# Tuning a helical minibinder against phosphoenolpyruvate protein kinase

The starting design was an 80-residue minibinder that laid its second and third helices against a helical sequence from a Pseudomonadota phosphoenolpyruvate protein kinase, possibly one domain of the protein. All structures and outcomes here were computed, and none was measured.

Target: MTRSGTWQLHRRSIKIALLVGTLLAAINYGDKILTGSMLATDWIKLILTYFVPYAVATYSAWSTLKTK

Starting binder: PPPSFEEIVEMAEKETRKYFKERYGDSEEGERYFKAYAEGIKIGLEILRKVLGLSPARIYQNAKVLVKEFMFIDAIEANN

Predicted complex (target, then binder):
């Protein structure tokens, strides 16, 4: 594997985080957003929600590459 | 009663195994990919529980989306 493959992995993880993270954010905070009841801590947690799918994608792909 | 965290992790592992078996068959490569992705999903679920403090019902709904992440990976890779 070349170093350019690692860069493509990073870009892939960002795309997945945006797609999947938006779905999770809608599930977890959609009602609060629509009713306008989001607190400051809720906004922080919403941002952290995007890290979940990013971490899953990056860790999983990194683990498969590590065996080589 | 709502599923426990352990039941949610078990469901996620079953779905992950099914996906990689369908894609890679009973190969050693497929088993390795399954294990790596199952670990990643477990880490993600722990973040939902420990950092975000979500209820078990919310974690379950998030897990159902997270296990489908592999389909999104395939779709993105098809464009590369």
């Amino acid at each position: 594997m070349t170093r350019s493959g690692t860069w493509q992995l990073h870009r892939r993880s960002i795309k997945i985080a945006l797609l999947v993270g938006t779905l999770l954010a809608a599930i977890n905070y959609g009602d609060k957003i629509l009713t306008g009841s989001m607190l400051a801590t809720d906004w922080i947690k919403l941002i952290l929600t995007y890290f979940v799918p990013y971490a899953v994608a990056t860790y999983s792909a990194w683990s498969t590459l590590k065996t080589k | 009663p709502p599923p426990s965290f352990e039941e949610i992790v078990e469901m996620a592992e079953k779905e992950t195994r099914k996906y990689f078996k369908e894609r890679y068959g009973d190969s050693e490569e497929g088993e390795r990919y399954f294990k790596a992705y199952a670990e990643g999903i477990k880490i993600g679920l722990e973040i939902l529980r420990k950092v975000l403090g979500l209820s078990p019902a919310r974690i379950y709904q998030n897990a159902k989306v997270l296990v489908k992440e592999f389909m999104f990976i395939d779709a993105i890779e098809a464009n590369n």

On binder helix 2, I43 met target Y59, I47 and L48 covered target V52, and L52 lay against target K45, L48 and T49. Helix 3 ran along target I16, V20, L23 and L24. At one end, binder R58 and N62 hydrogen-bonded to target N28, and at the other, binder E77 formed a salt bridge with target R12.

Each mutant was made from the best binder so far, called the template, and compared with it.

## R58T/L66T

When R58T/L66T was introduced, predicted binding weakened sharply. Binder R58 had bonded to the backbone of target N28, while L66 touched target L24, V52 and P53. Threonine probably lacked the reach for one or both roles, but the mutant had no reliable pose to inspect.

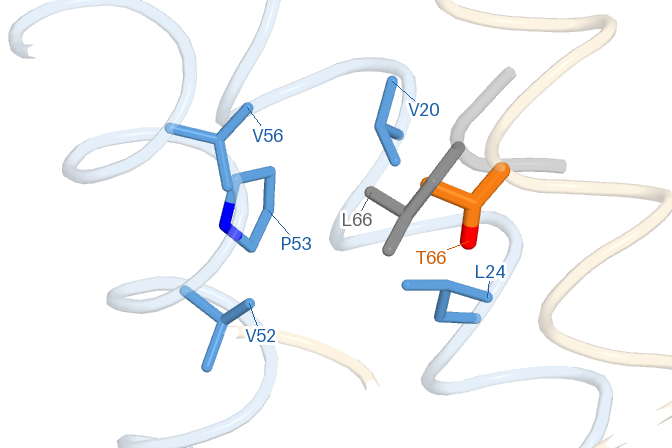
L66T, with the old side chain in gray, the new one in orange, and target V20, L24, V52, P53 and V56 in blue. Only one of the repeated predictions is pictured each time, with dashes for its possible hydrogen bonds; some don't hold up in repeat predictions, and the text doesn't count them.

## G44I/V51W

With G44I/V51W, the binder was expected to bind far worse, and its placement became uncertain. Binder G44 had grazed target V52 and V56, and V51 had grazed target L48. Both substitutions added bulk, perhaps more than the interface could hold.

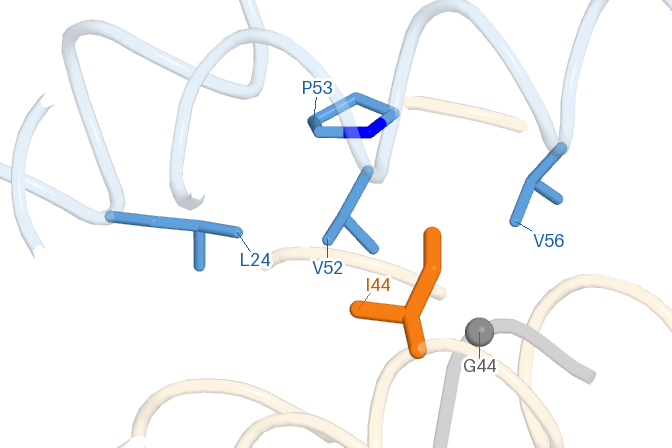
G44I beside target L24, V52, P53 and V56.

## G40I/E69I

G40I/E69I seemed to leave modelled affinity much lower, with no settled binding mode. Binder G40 had sat near target V56, Y59 and S60, where a branched side chain might crowd the helices. Replacing binder E69 also removed a hydrogen bond to the backbone of target A57. The two effects could not be separated.

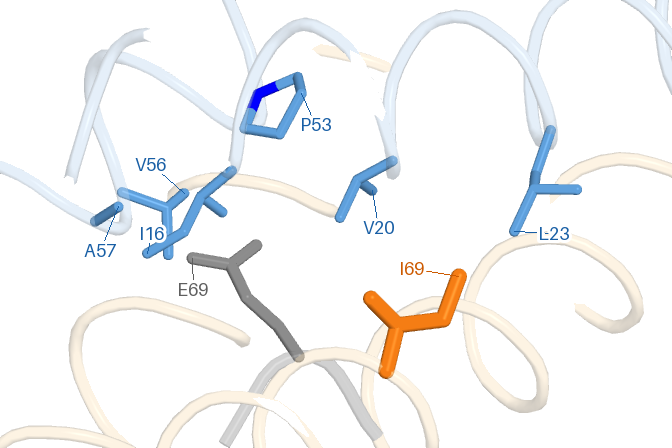
E69I with target I16, V20, P53, V56 and A57.

## R49K/E69L

R49K/E69L was predicted to benefit binding, and this mutant became the template. Binder position 49 made no lasting target contact before or after. E69 had lain among target I16, V20, P53 and V56, whereas leucine kept only V20, and neighbouring binder F70 now engaged target I16, P53 and A57. Binder L66 lost target P53, and F72 lost target L19.

Clearing a charge from this nonpolar patch and admitting a phenyl ring plausibly helped, although neither substitution was tested alone.

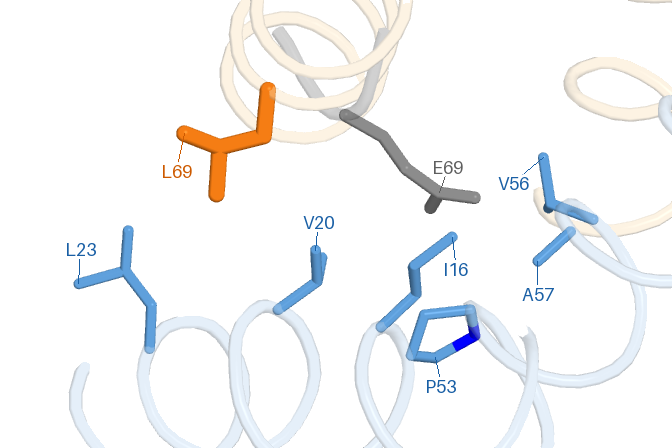
E69L with target I16, V20, P53, V56 and A57.

## L54Y

For the L54Y mutant, computed affinity fell. This binder loop leucine had brushed target N28 and Y29, but tyrosine found no steady partner. Binder V51 gained target K45 and L48, L52 traded target K45 and T49 for Y29, and R58 lost a hydrogen bond to the target backbone. The larger ring may have displaced its neighbours.

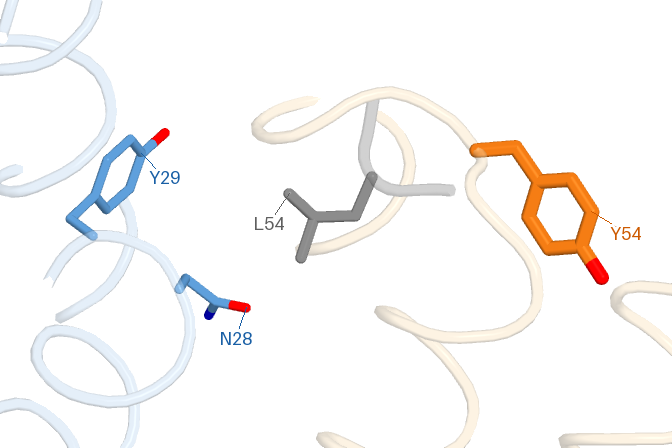
L54Y near target N28 and Y29.

## N62Y

Introducing N62Y greatly weakened predicted binding and left no dependable pose. Binder N62 had rested on target L24 while hydrogen-bonding to N28. A large aromatic side chain probably could not reproduce the compact amide's fit.

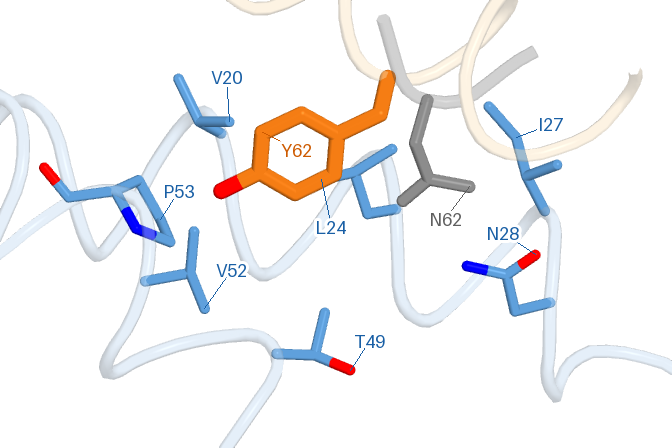
N62Y amid target residues including L24, I27 and N28.

## Y33K

With Y33K, the binder was expected to bind better, and the substitution joined R49K/E69L in the template. Binder Y33 had leaned on target T64, which lysine only skimmed. A flexible, charged side chain may suit this polar edge, but the reduced contact did not itself explain the gain.

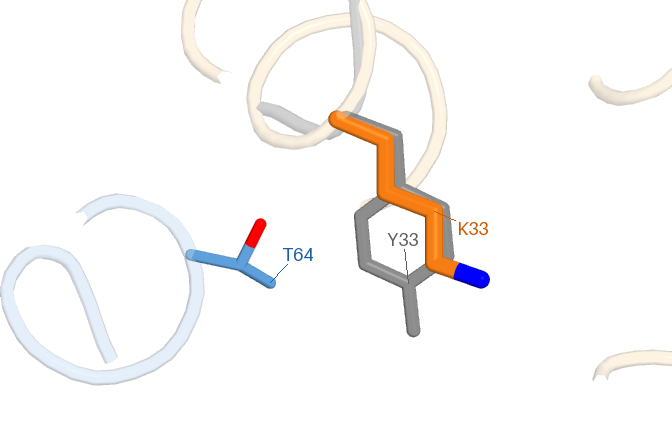
Y33K next to target T64.

## R58I/N62M

R58I/N62M appeared to leave computed affinity far lower, and the binder could not be placed with confidence. In the template, binder R58 bonded to the backbone of target I27, and N62 to target N28. Neither nonpolar replacement could preserve those hydrogen bonds, a likely reason for the drop.

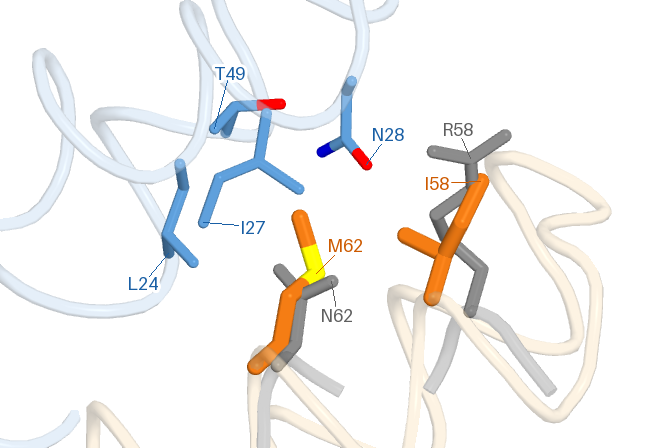
R58I and N62M with target L24, I27, N28 and T49.

## F70M

F70M was predicted to be strongly detrimental to binding. The binder's phenyl ring had covered target I16, P53, V56 and A57, and methionine held none of them, suggesting that this patch suited a broad, rigid surface.

Binder L69 and I73 picked up target P53 and A57 respectively, and R58 gained a salt bridge to target D31. Against that, binder R32 lost target T64, while Y37 lost its hydrogen bond to target R12 and E77 its packing against the same arginine.

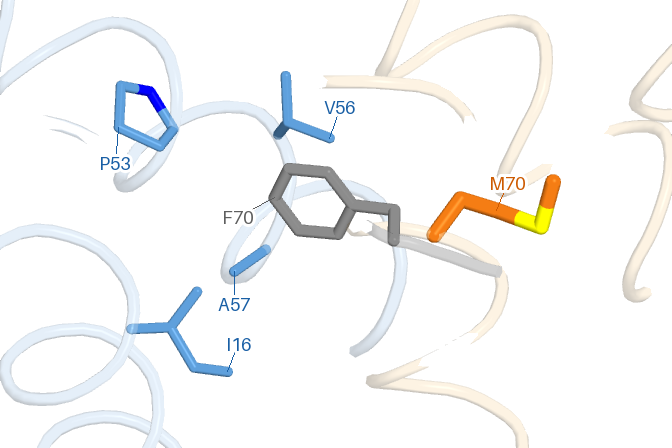
F70M with target I16, P53, V56 and A57.

## N62L/L66A

For N62L/L66A, modelled affinity fell steeply, and no clear pose emerged. Leucine roughly matched binder N62 in size but could not hydrogen-bond to target N28. Alanine removed most of the side chain that binder L66 had laid on target L24 and V52. Either loss might have been enough.

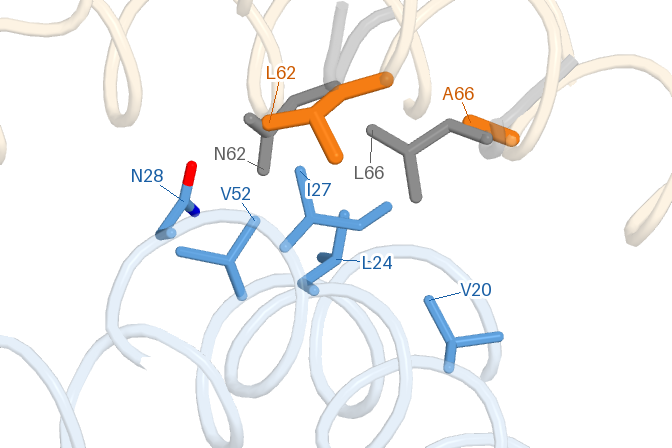
N62L and L66A with target V20, L24, I27, N28 and V52.

## I43L/G44D

When I43L/G44D was introduced, predicted binding was much weaker and the docking unresolved. Binder I43 had contacted target Y59, and leucine was a conservative replacement. Aspartate at binder position 44 put a charge near nonpolar target V52 and V56, which looked the harsher change, though it was not isolated.

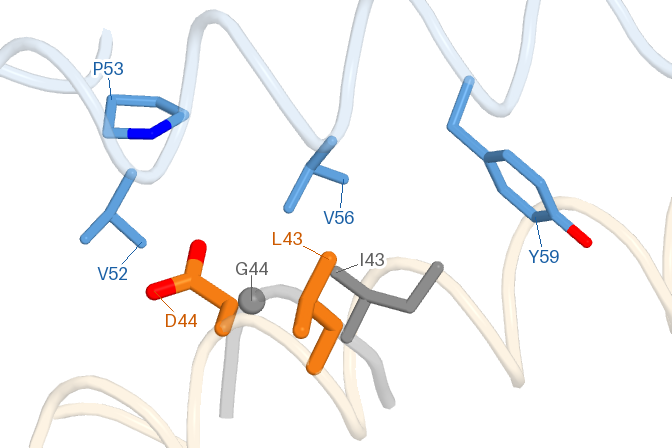
I43L and G44D with target V52, P53, V56 and Y59.

## R32L/A36T

With R32L/A36T, the binder was expected to bind far worse. Binder R32 had lain along target T64 and T67, while leucine scarcely reached T67. Binder A36 had nestled against target S60, S63 and T64, and threonine kept only S63. The hydrogen bond from binder Y37 to target R12 also vanished. Shorter reach at 32, extra bulk at 36, or both may have loosened this end.

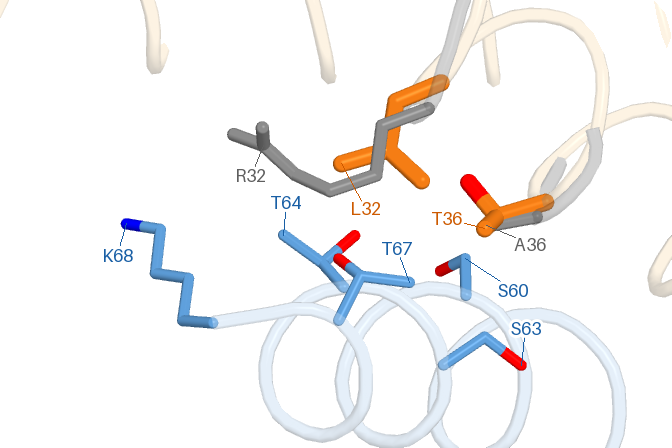
R32L and A36T with target S60, S63, T64, T67 and K68.

## G44W/L54Q

G44W/L54Q seemed to leave predicted affinity much lower, without a trustworthy pose. Tryptophan likely needed more room than binder G44 had beside target V52 and V56, in keeping with the other mutants that replaced this glycine. Glutamine in the binder loop near target N28 and Y29 may also have contributed.

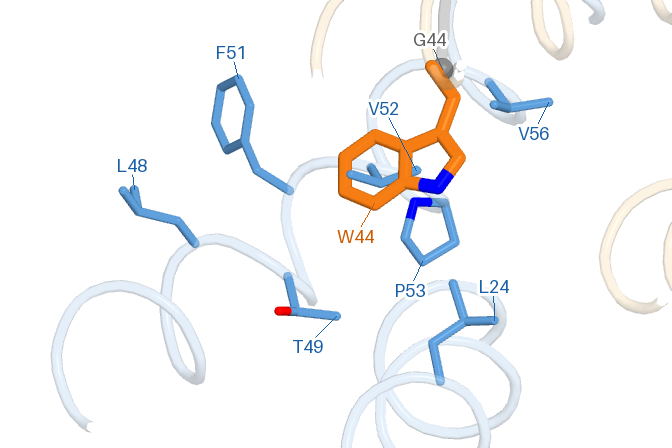
G44W, laid onto the earlier design's pose, with target residues including L24, V52, P53 and V56.

## N62R

N62R was predicted to harm binding severely, and the complex was poorly defined. Arginine can donate hydrogen bonds, but it is charged and much longer than asparagine. Polarity alone was apparently not enough beside target L24 and N28.

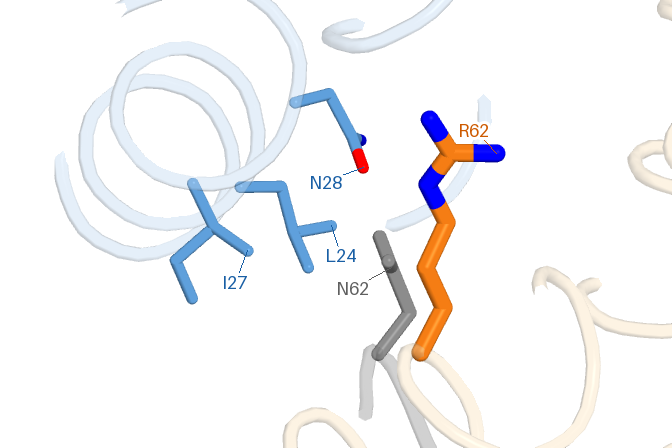
N62R with target L24, I27 and N28.

## V51W

For V51W alone, computed affinity fell. Binder V51 had lightly touched target L48, and tryptophan made no persistent contact, so the contacts offered little explanation. The loss was milder than for G44I/V51W, hinting that G44I had added harm, although the templates differed.

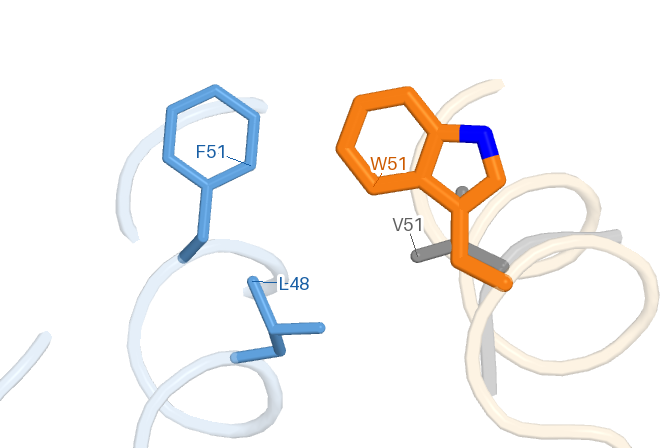
V51W near target L48 and F51.

## L52D

Introducing L52D weakened modelled binding greatly. Binder L52 had fitted against target K45, L48 and T49, whereas aspartate offered only a hydrogen bond to T49. Neither that bond nor a contact gained between binder Q61 and target I27 appeared to repay the lost hydrophobic packing.

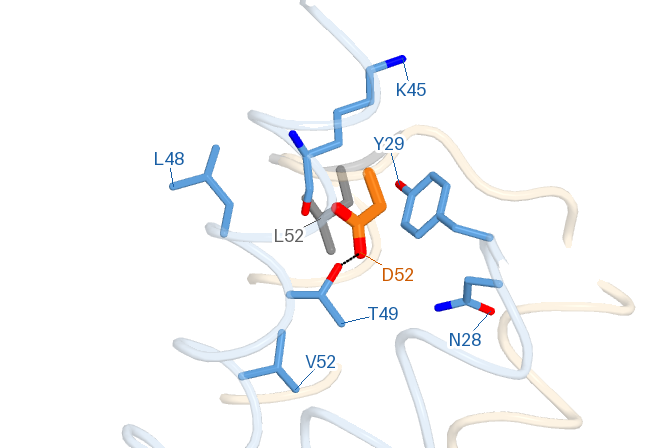
L52D with target residues including K45, L48 and T49.

## R49K/E69L/Y33K and what the target wants

The best design carried R49K/E69L/Y33K. It was predicted to bind far better than the starting design, with a confidently modelled interface.

Final binder: PPPSFEEIVEMAEKETRKYFKERYGDSEEGERKFKAYAEGIKIGLEILKKVLGLSPARIYQNAKVLVKLFMFIDAIEANN

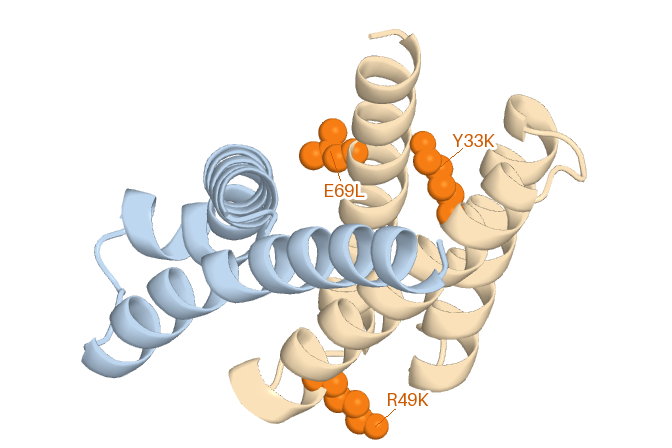
The final complex, with the target in pale blue, the binder in pale orange and the side chains changed from the start as orange spheres.

The predictions favored a hydrophobic binder face: an aromatic F70 over target I16, P53, V56 and A57, and leucine at 52 against target K45, L48 and T49. Aliphatic binder residues I43, I47, L48, V65, L66, L69 and I73 completed that face, though their individual contributions were not isolated.

Among polar contacts, they favored a compact asparagine at binder position 62, bonded to target N28. The best design also retained binder R58 near target I27 and N28, Y37 and E77 at target R12, and a long R32 along target T64 and T67. At binder position 33, lysine was preferred to tyrosine.

The predictions argued against large aromatics at binder positions 51 and 54, aspartate at 52, methionine at 70 and every tested replacement of N62. They also favored keeping binder A36, G40 and G44 small, probably to let the helices sit close together, although that evidence came only from paired substitutions.